# Binding the helix edges and loops of a Helicobacter DeoR sensor domain

How do you get a helical minibinder to hold a surface where acidic side chains and exposed backbone sit right beside small hydrophobic patches? Polar groups need partners to replace the water they lose, while their nonpolar neighbors are best covered. That was the problem at this site on a DeoR C-terminal sensor domain-containing protein from Helicobacter, whose sequence here may be a single domain. Every structure and outcome below was computed, and none was measured at the bench.

Target sequence: MIILNHSLLETLEIKLINTKEELENTLPSDFLVIGSLELAKFAKLQGIDYAFLGDGVTKALMASSLGAKYLLCKKLVFAKQMQKIAENYLLDMKIISIIHDEKEIEEIATDGIDGVIFWNN

Starting binder: HNSSAALKAKLARLLRKKKRYQKELKELEEAGPNSYYGKIEIKKVERRLKRAKKFIKEVKKALQ

Predicted structure:
């Protein structure tokens, strides 16, 4: 199981990117979060790794095709849906549930989700 | 789309995925699959490996 941004492991400099200008001003060590397919395409063209923030299957699949490393899921029901799709199509994109408490990890791990991220979005 | 070049490229990608899943499975088994969560991770990788092998067979047949 992937565990991201936990204080006892490795903390991340999470940057939610809304514009091309913001993307151009990031550091190589930043953990980039992108919510639009236009920006995802731009990041792919620049060779920049990113996590896609989404709640729709179509956009998530398009983000996978655009090279998203992670899909950040706000809701567990969506993470479960995308995990099944990722297994069926052998997607390289990892399905990551957004959590706020370590207590959430056990259910997510039991459901076979790829990972979690500690993030107060 | 289903051209010989496209199918060969797809086969190359599937073979790389198969190798990656085999390595992941070996690493998970060496790390001790004695926990409930370790068994879940192994089952996930085993399922992916099985699907990769299936897709490889299909692409090889299409290349004949």
């Amino acid at each position: 199981m992937i565990i991201l941004n936990h204080s006892l492991l490795e903390t991340l400099e999470i940057k939610l990117i809304n514009t091309k200008e913001e993307l151009e001003n990031t550091l190589p060590s930043d953990f980039l979060v992108i919510g639009s397919l236009e920006l995802a395409k731009f990041a792919k063209l620049q060779g920049i790794d990113y996590a896609f923030l989404g709640d729709g299957v179509t956009k998530a699949l398009m983000a996978s095709s655009l090279g998203a490393k992670y899909l950040l899921c706000k809701k567990l029901v969506f993470a479960k849906q995308m995990q099944k799709i990722a297994e069926n199509y052998l997607l390289d994109m990892k399905i990551i549930s957004i959590i706020h408490d370590e207590k959430e990890i056990e259910e997510i791990a039991t459901d076979g989700i790829d990972g979690v991220i500690f993030w107060n979005n | 789309h289903n051209s010989s070049a496209a199918l060969k490229a797809k086969l190359a990608r599937l073979l790389r995925k198969k190798k990656r899943y085999q390595k992941e499975l070996k690493e998970l088994e060496e790390a001790g699959p004695n926990s409930y969560y370790g068994k879940i991770e192994i089952k996930k990788v085993e399922r992916r490996l099985k699907r990769a092998k299936k897709f490889i067979k299909e692409v090889k047949k299409a290349l004949q």

The site comprised a target helix carrying E87 and N88, the following loop with L90, L91 and D92, and a second stretch from E106 to D114. The binder faced it with two helices. Each candidate was compared with the parent, meaning the best design up to that point. All swaps were in the binder.

## The helix 2 arginines and the C-terminal end

The first candidate was Q64S, at the binder's C-terminus, where the glutamine had no lasting contact with the target. Predicted affinity was maintained. The serine made no steady contact either, as would be expected so far from the site, and the parent was kept.

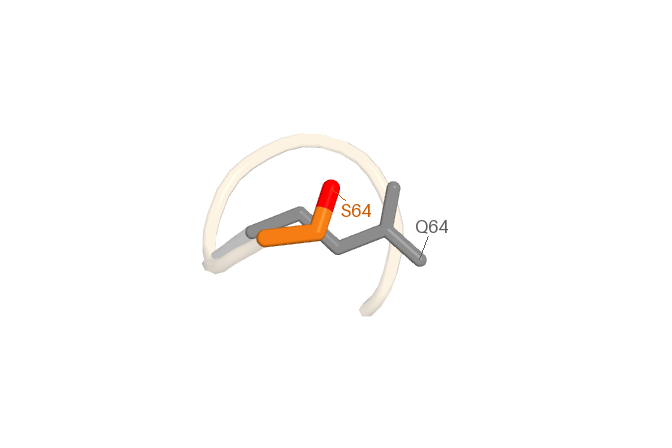
Q64S, with no target residue near enough to draw; close-ups show the old side chain in gray, the new one in orange and target residues in blue. In every panel, a dashed line is a polar contact in that particular model; the text follows the consensus of the predictions, so the two can differ.

Next came R48A with R51A, both on helix 2. R48 had hydrogen bonded to the backbone of target A86 and L91, lain against E87 and L90, and formed a salt bridge with E87. R51 had hydrogen bonded to the N88 backbone and rested on N88 and L90. When introduced together, the swaps severely impaired predicted binding, and no reliable complex emerged. Alanine has neither arginine's reach nor its hydrogen bond donors, which probably explained the loss, though this pair could not show which position mattered more.

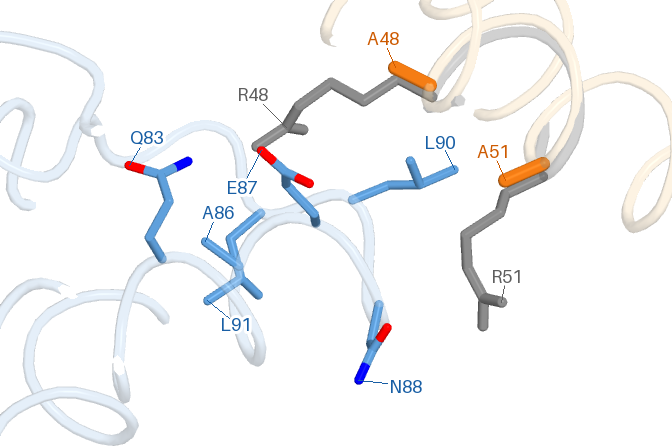
R48A and R51A, with target Q83, A86, E87, N88, L90 and L91.

Another candidate changed only the arginine lying over target N88 and L90, through R51N. Following this swap, modelled binding was enhanced. N51 still touched L90, but its hydrogen bond went to the backbone of E87 instead of N88. A short amide may have met this backbone at less cost in flexibility, or eased the crowding of positive charge beside binder R48. R51N was carried forward.

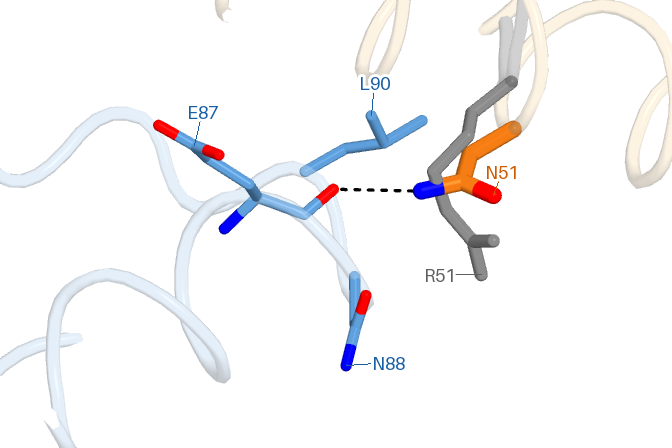
R51N, with target E87, N88 and L90.

K60R altered a lysine late in helix 2 that had no steady partner on the target. The model marked it as probably a neutral change. The arginine preserved the charge and likewise stayed out of the interface, so the parent remained.

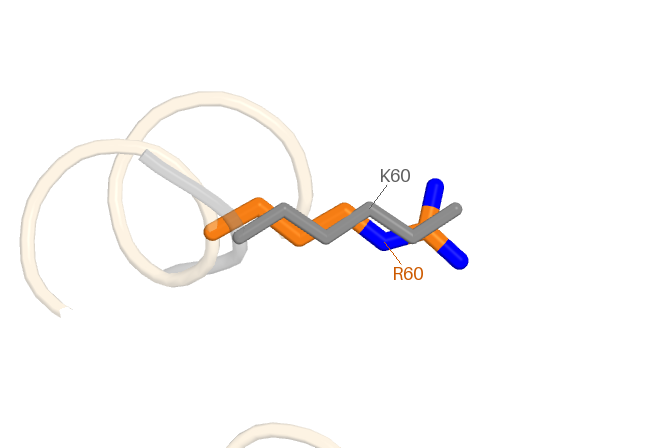
K60R, with no target residue close enough to be shown.

## The target's L90 to D92 loop and the tail of helix 2

R20K and R48Q were tried together. R20, on helix 1, had formed a salt bridge with target D92, while R48 in this parent lay against E87 and L90 and hydrogen bonded to the L91 backbone. Binding-wise, the variant was predicted to be heavily impaired, and its placement on the target was uncertain. Lysine kept the charge at position 20, whereas glutamine gave up both charge and length at 48. That made R48Q the likelier cause, although neither swap was isolated.

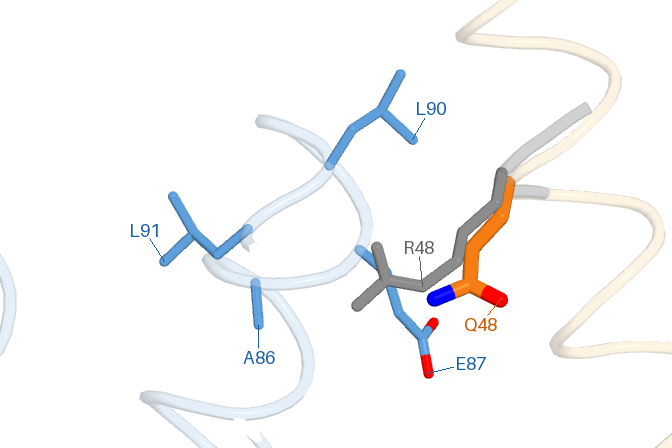
R48Q, with target A86, E87, L90 and L91.

K57S replaced a helix 2 lysine that did not regularly meet the target. The prediction came back at parity. Serine found no partner there either, suggesting that this particular charge contributed little, and the swap was not adopted.

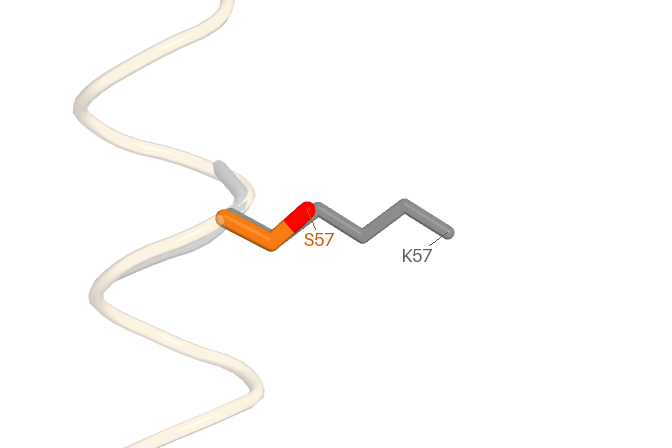
K57S, which has no target residue within drawing range.

K17S changed a helix 1 lysine that had both hydrogen bonded to the backbone of target L90 and formed a salt bridge with D92. Computed affinity worsened sharply, and the model could not settle on a bound arrangement. As a lone swap, this tied the loss to position 17. Lysine's ammonium group can serve a backbone carbonyl and a carboxylate at once, and serine was presumably too short to reach either.

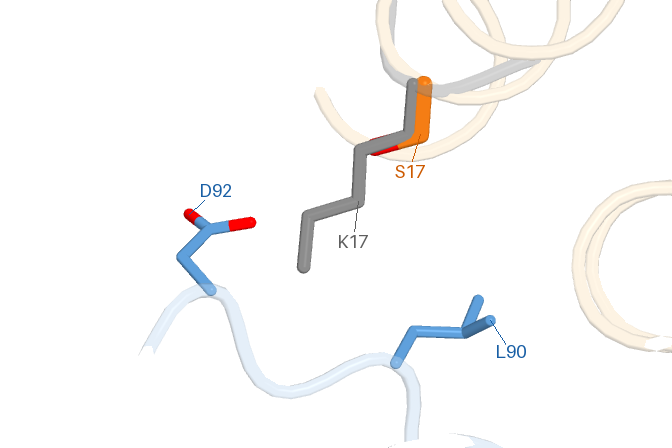
K17S superimposed on the parent's pose, with target L90 and D92.

## The long face of helix 2 and its helix 1 neighbors

Y36K and F55Y lay at opposite ends of helix 2's contact strip. Y36 had rested on target T110, and F55 on L90. Introduced together, they improved predicted binding. K36 still lay against T110, and Y55 kept the L90 contact while adding a hydrogen bond to the N88 backbone, although binder N51 came away from L90. Tyrosine plausibly suited a spot where a leucine sat next to exposed backbone, offering a ring for one and a hydroxyl for the other. The credit could not be divided between the swaps, and both entered the parent.

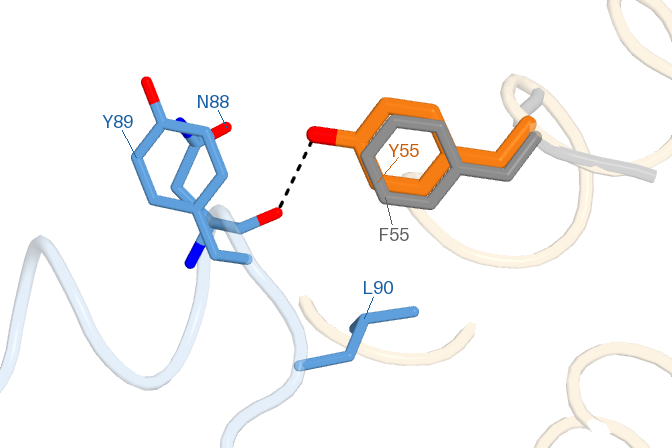
F55Y, with target N88, Y89 and L90.

The next candidate combined I40T and R48N. I40 had covered target T110, and R48 had reached across E87 and L90 to the L91 backbone. Following these swaps, predicted binding was greatly reduced, with no trustworthy docked structure. Asparagine was probably too short to span that distance, and threonine offered less nonpolar surface for T110. Either or both could have been responsible.

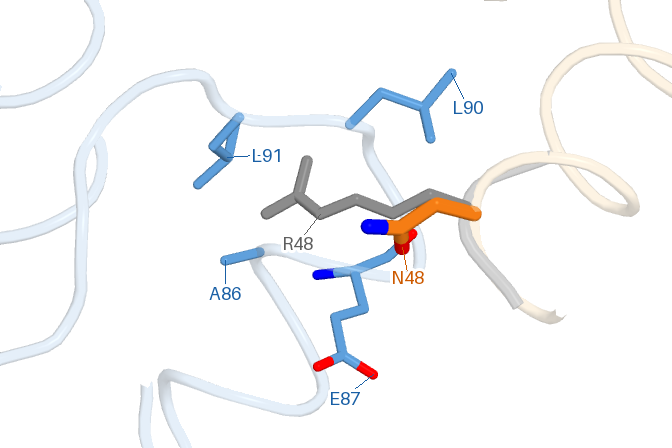
R48N overlaid on the parent's pose, with target A86, E87, L90 and L91.

S4R put a long, charged residue near the start of helix 1, where the serine had made no sustained target contact. By the prediction, this was probably neutral. R4 did not engage the target, so extra positive charge seemed to offer little without an acid in reach. The parent stood.

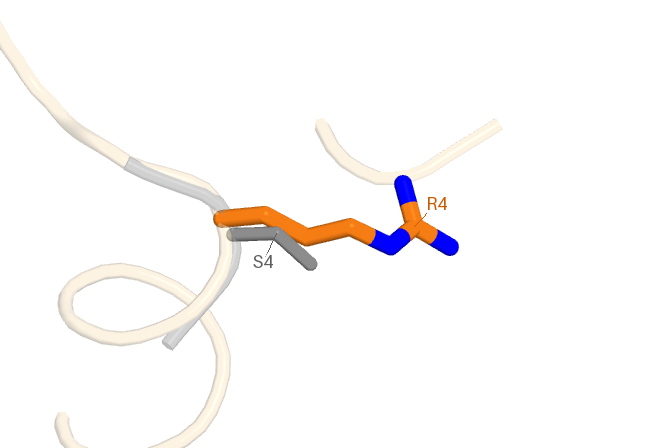
S4R, with no target residue near enough to appear.

K17R was then paired with K44F. K17 had linked the target's L90 backbone and D92. K44, on helix 2, had lain against E87 and G112, hydrogen bonded to the G112 backbone and formed a salt bridge with D114. In terms of modelled binding, the variant was badly impaired, and it had no dependable pose. Phenylalanine could supply neither the hydrogen bond nor the charge of K44, but arginine's broader tip might also have fitted poorly at 17, so the blame stayed open.

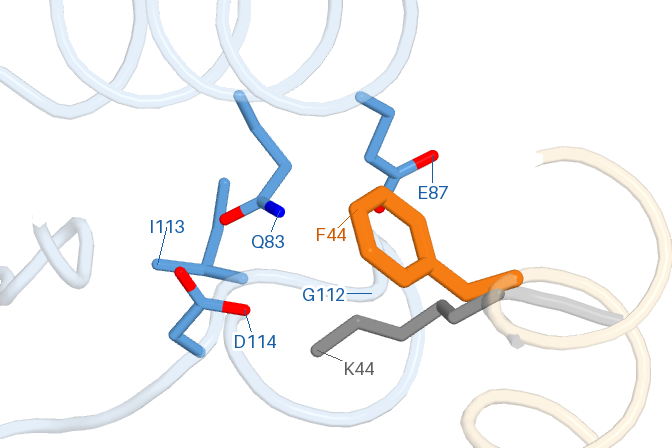
K44F placed on the parent's pose, with target Q83, E87, G112, I113 and D114.

## The binder residues facing E87, L90 and A109

One candidate carried K17H, I40V, R47I and R48K. In the parent, K17 held the target's L90 backbone and D92, I40 covered T110, R47 formed a salt bridge with E87, and R48 crossed E87 and L90 to bond with the L91 backbone. The result was a large predicted loss of affinity.

H17 only grazed L90 and D92, and binder R20 lost its D92 salt bridge as well. V40 stayed on T110, while I47 hardly reached E87. K48 still lay on E87 and L90, but it lacked the L91 hydrogen bond and brought its positive charge near target K94. New contacts from binder N51 to N88 and L90 evidently did not compensate. The weakened polar grip on the loop was a plausible cause, and it suggested that charge alone was not enough at 48.

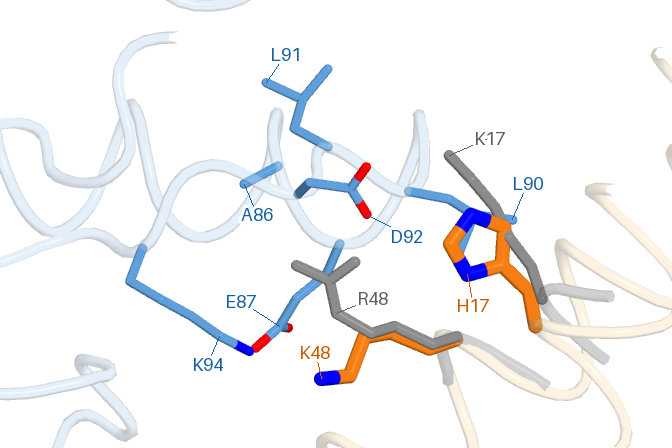
R48K and K17H, with target A86, E87, L90, L91, D92 and K94.

P33A, Y37F, K43G and K53R arrived together. Of the old residues, only Y37 had steadily touched the target, hydrogen bonding to E106 and resting on A109. P33 sat in the loop between the binder's helices, and K43 and K53 were on helix 2. Predicted affinity improved. F37 kept the A109 contact without the hydrogen bond, and the other new residues stayed clear of the target. The contacts did not explain the gain, though they suggested that the bond to E106 was dispensable. All four swaps were carried forward.

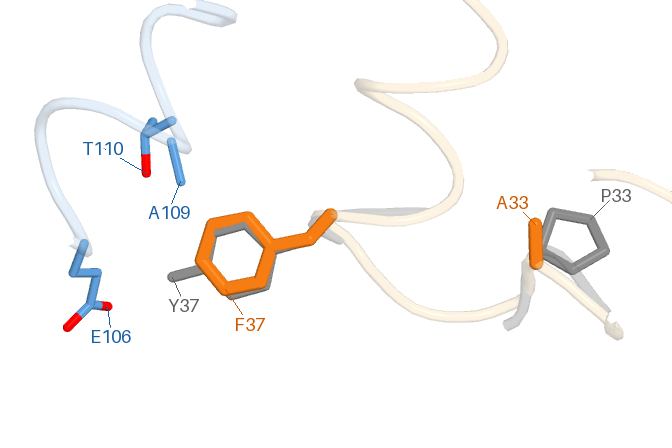
Y37F and P33A, with target E106, A109 and T110.

R47L exchanged the arginine paired with target E87 for a hydrophobic residue. On its own, it had essentially no effect on computed binding. L47 only brushed E87, and binder N51 picked up a contact with N88. The salt bridge may have been worth little because other binder side chains already surrounded E87. The parent kept R47.

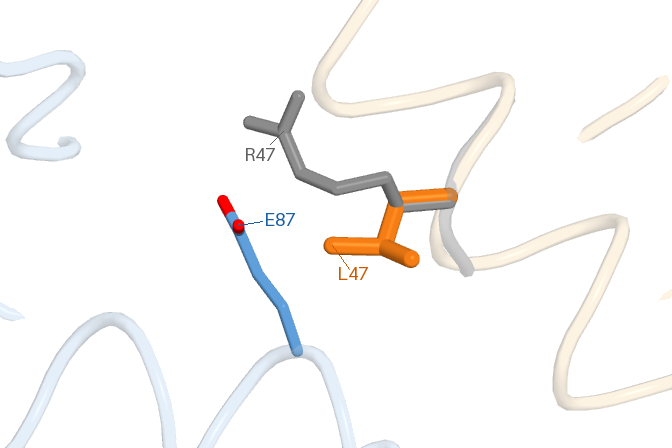
R47L, with target E87.

Next were F37E, K44R, R48A and A52S. F37 had rested on target A109, K44 had engaged E87, G112 and D114, R48 had spanned E87, L90 and the L91 backbone, and A52 had just skimmed L90. Following these swaps, predicted binding fell steeply, and no convincing complex was found. Alanine again removed the reach of R48, while glutamate put a negative charge on a nonpolar spot near target E106. With so much changed, K44R and A52S could not be judged individually.

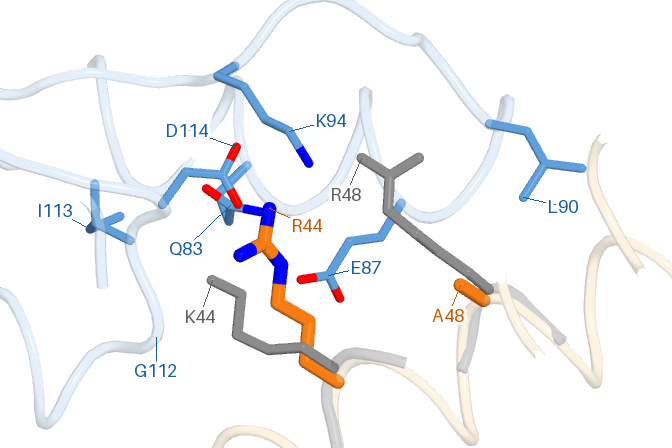
K44R and R48A superimposed on the parent's pose, with target Q83, E87, L90, K94, G112, I113 and D114.

## Where both helices meet L90

K17R was tried with E41K. K17 had bonded to both the target's L90 backbone and D92, while E41, on helix 2, had only fleetingly met target M1. The model rated this as probably a much worse binder. R17 retained the D92 salt bridge but lost the backbone hydrogen bond, and K41 remained marginal at M1. Binder K36 gained contact with T110, and N51 with N88. The missing bond suggested that position 17 needed lysine's geometry as well as its charge, although the charge reversal at 41 could have contributed.

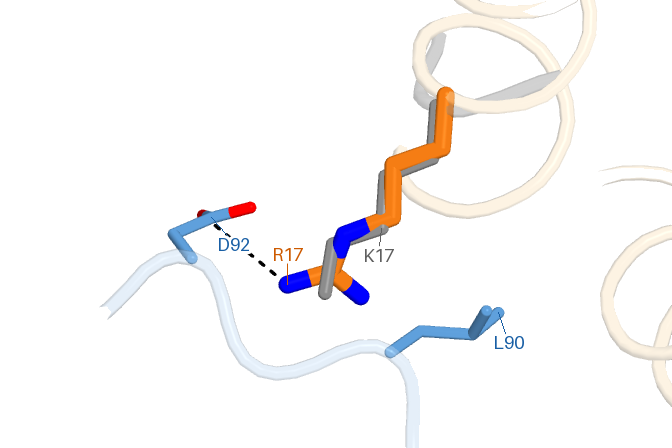
K17R, with target L90 and D92.

L14A trimmed a helix 1 leucine that had made only glancing contact with target L90. Binding-wise, the variant was predicted to be impaired. A14 had no steady target contact, and binder Y55 lost both its N88 hydrogen bond and its hold on L90. L14 therefore seemed to act indirectly, perhaps by supporting the packing that positioned Y55. It stayed in the parent.

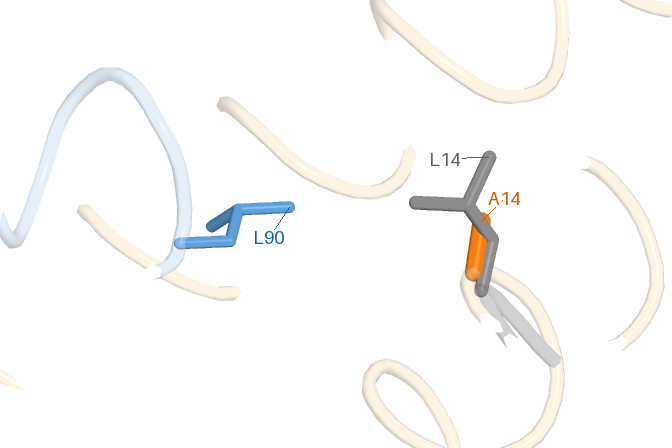
L14A, with target L90.

Another candidate combined K17E, R48L, N51D and A52P. K17 had held the target's L90 backbone and D92, R48 had contacted E87, L90 and the L91 backbone, N51 had hydrogen bonded to the E87 backbone, and A52 had lightly touched L90. Predicted affinity showed a large loss, and the bound position was left unresolved. Several causes were plausible: the new acids would face target D92 and E87, leucine could not donate a side-chain hydrogen bond, and proline would tend to disrupt helix 2.

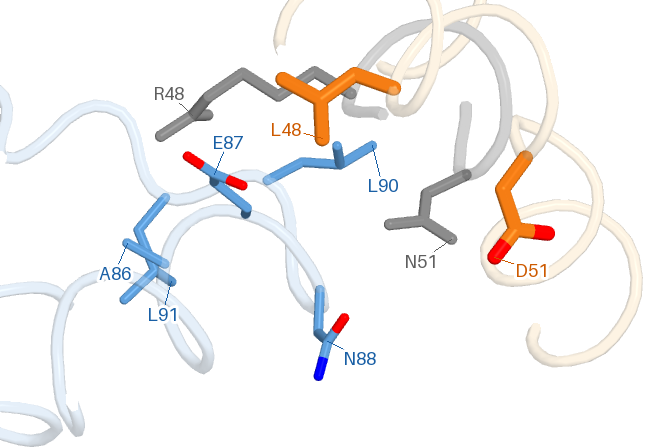
R48L and N51D overlaid on the parent's pose, with target A86, E87, N88, L90 and L91.

## The whole interface

The best design overall carried P33A, Y36K, Y37F, K43G, R51N, K53R and F55Y. It was predicted to bind far better than the starting binder, with a confidently modelled interface.

Final binder: HNSSAALKAKLARLLRKKKRYQKELKELEEAGANSKFGKIEIGKVERRLKNARKYIKEVKKALQ

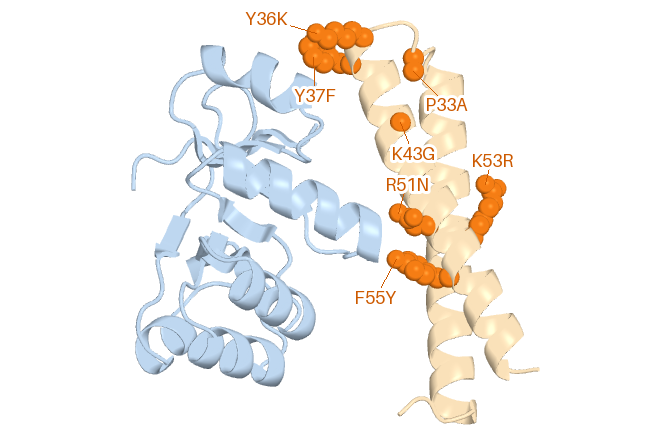
The final complex, with the target in pale blue, the binder in pale orange and side chains that differ from the start as orange spheres.

The predictions favored long, positively charged side chains that could reach the target's exposed backbone. Binder K17, bridging the L90 backbone and D92, had the most direct support. R48, reaching the L91 backbone, and K44, joining G112 and D114, also looked central. Every candidate that replaced either fared far worse, though always with other swaps present. R20 backed up K17 at D92, while R47 could give way to leucine.

Around that core, the models favored a short amide at 51 for the E87 backbone and a tyrosine at 55 for N88 and L90, apparently supported by leucine at 14. Nonpolar cover came from Y21 on target L90, F37 on A109 and I40 on T110. The swaps tried at binder positions 4, 57, 60 and 64 made little difference.

The predictions argued against shortening K17, R48 or L14, or assuming that lysine and arginine were interchangeable at 17 and 48. Less directly, they also discouraged removing the charge at 44, pointing acids at this acidic site, and putting proline within helix 2.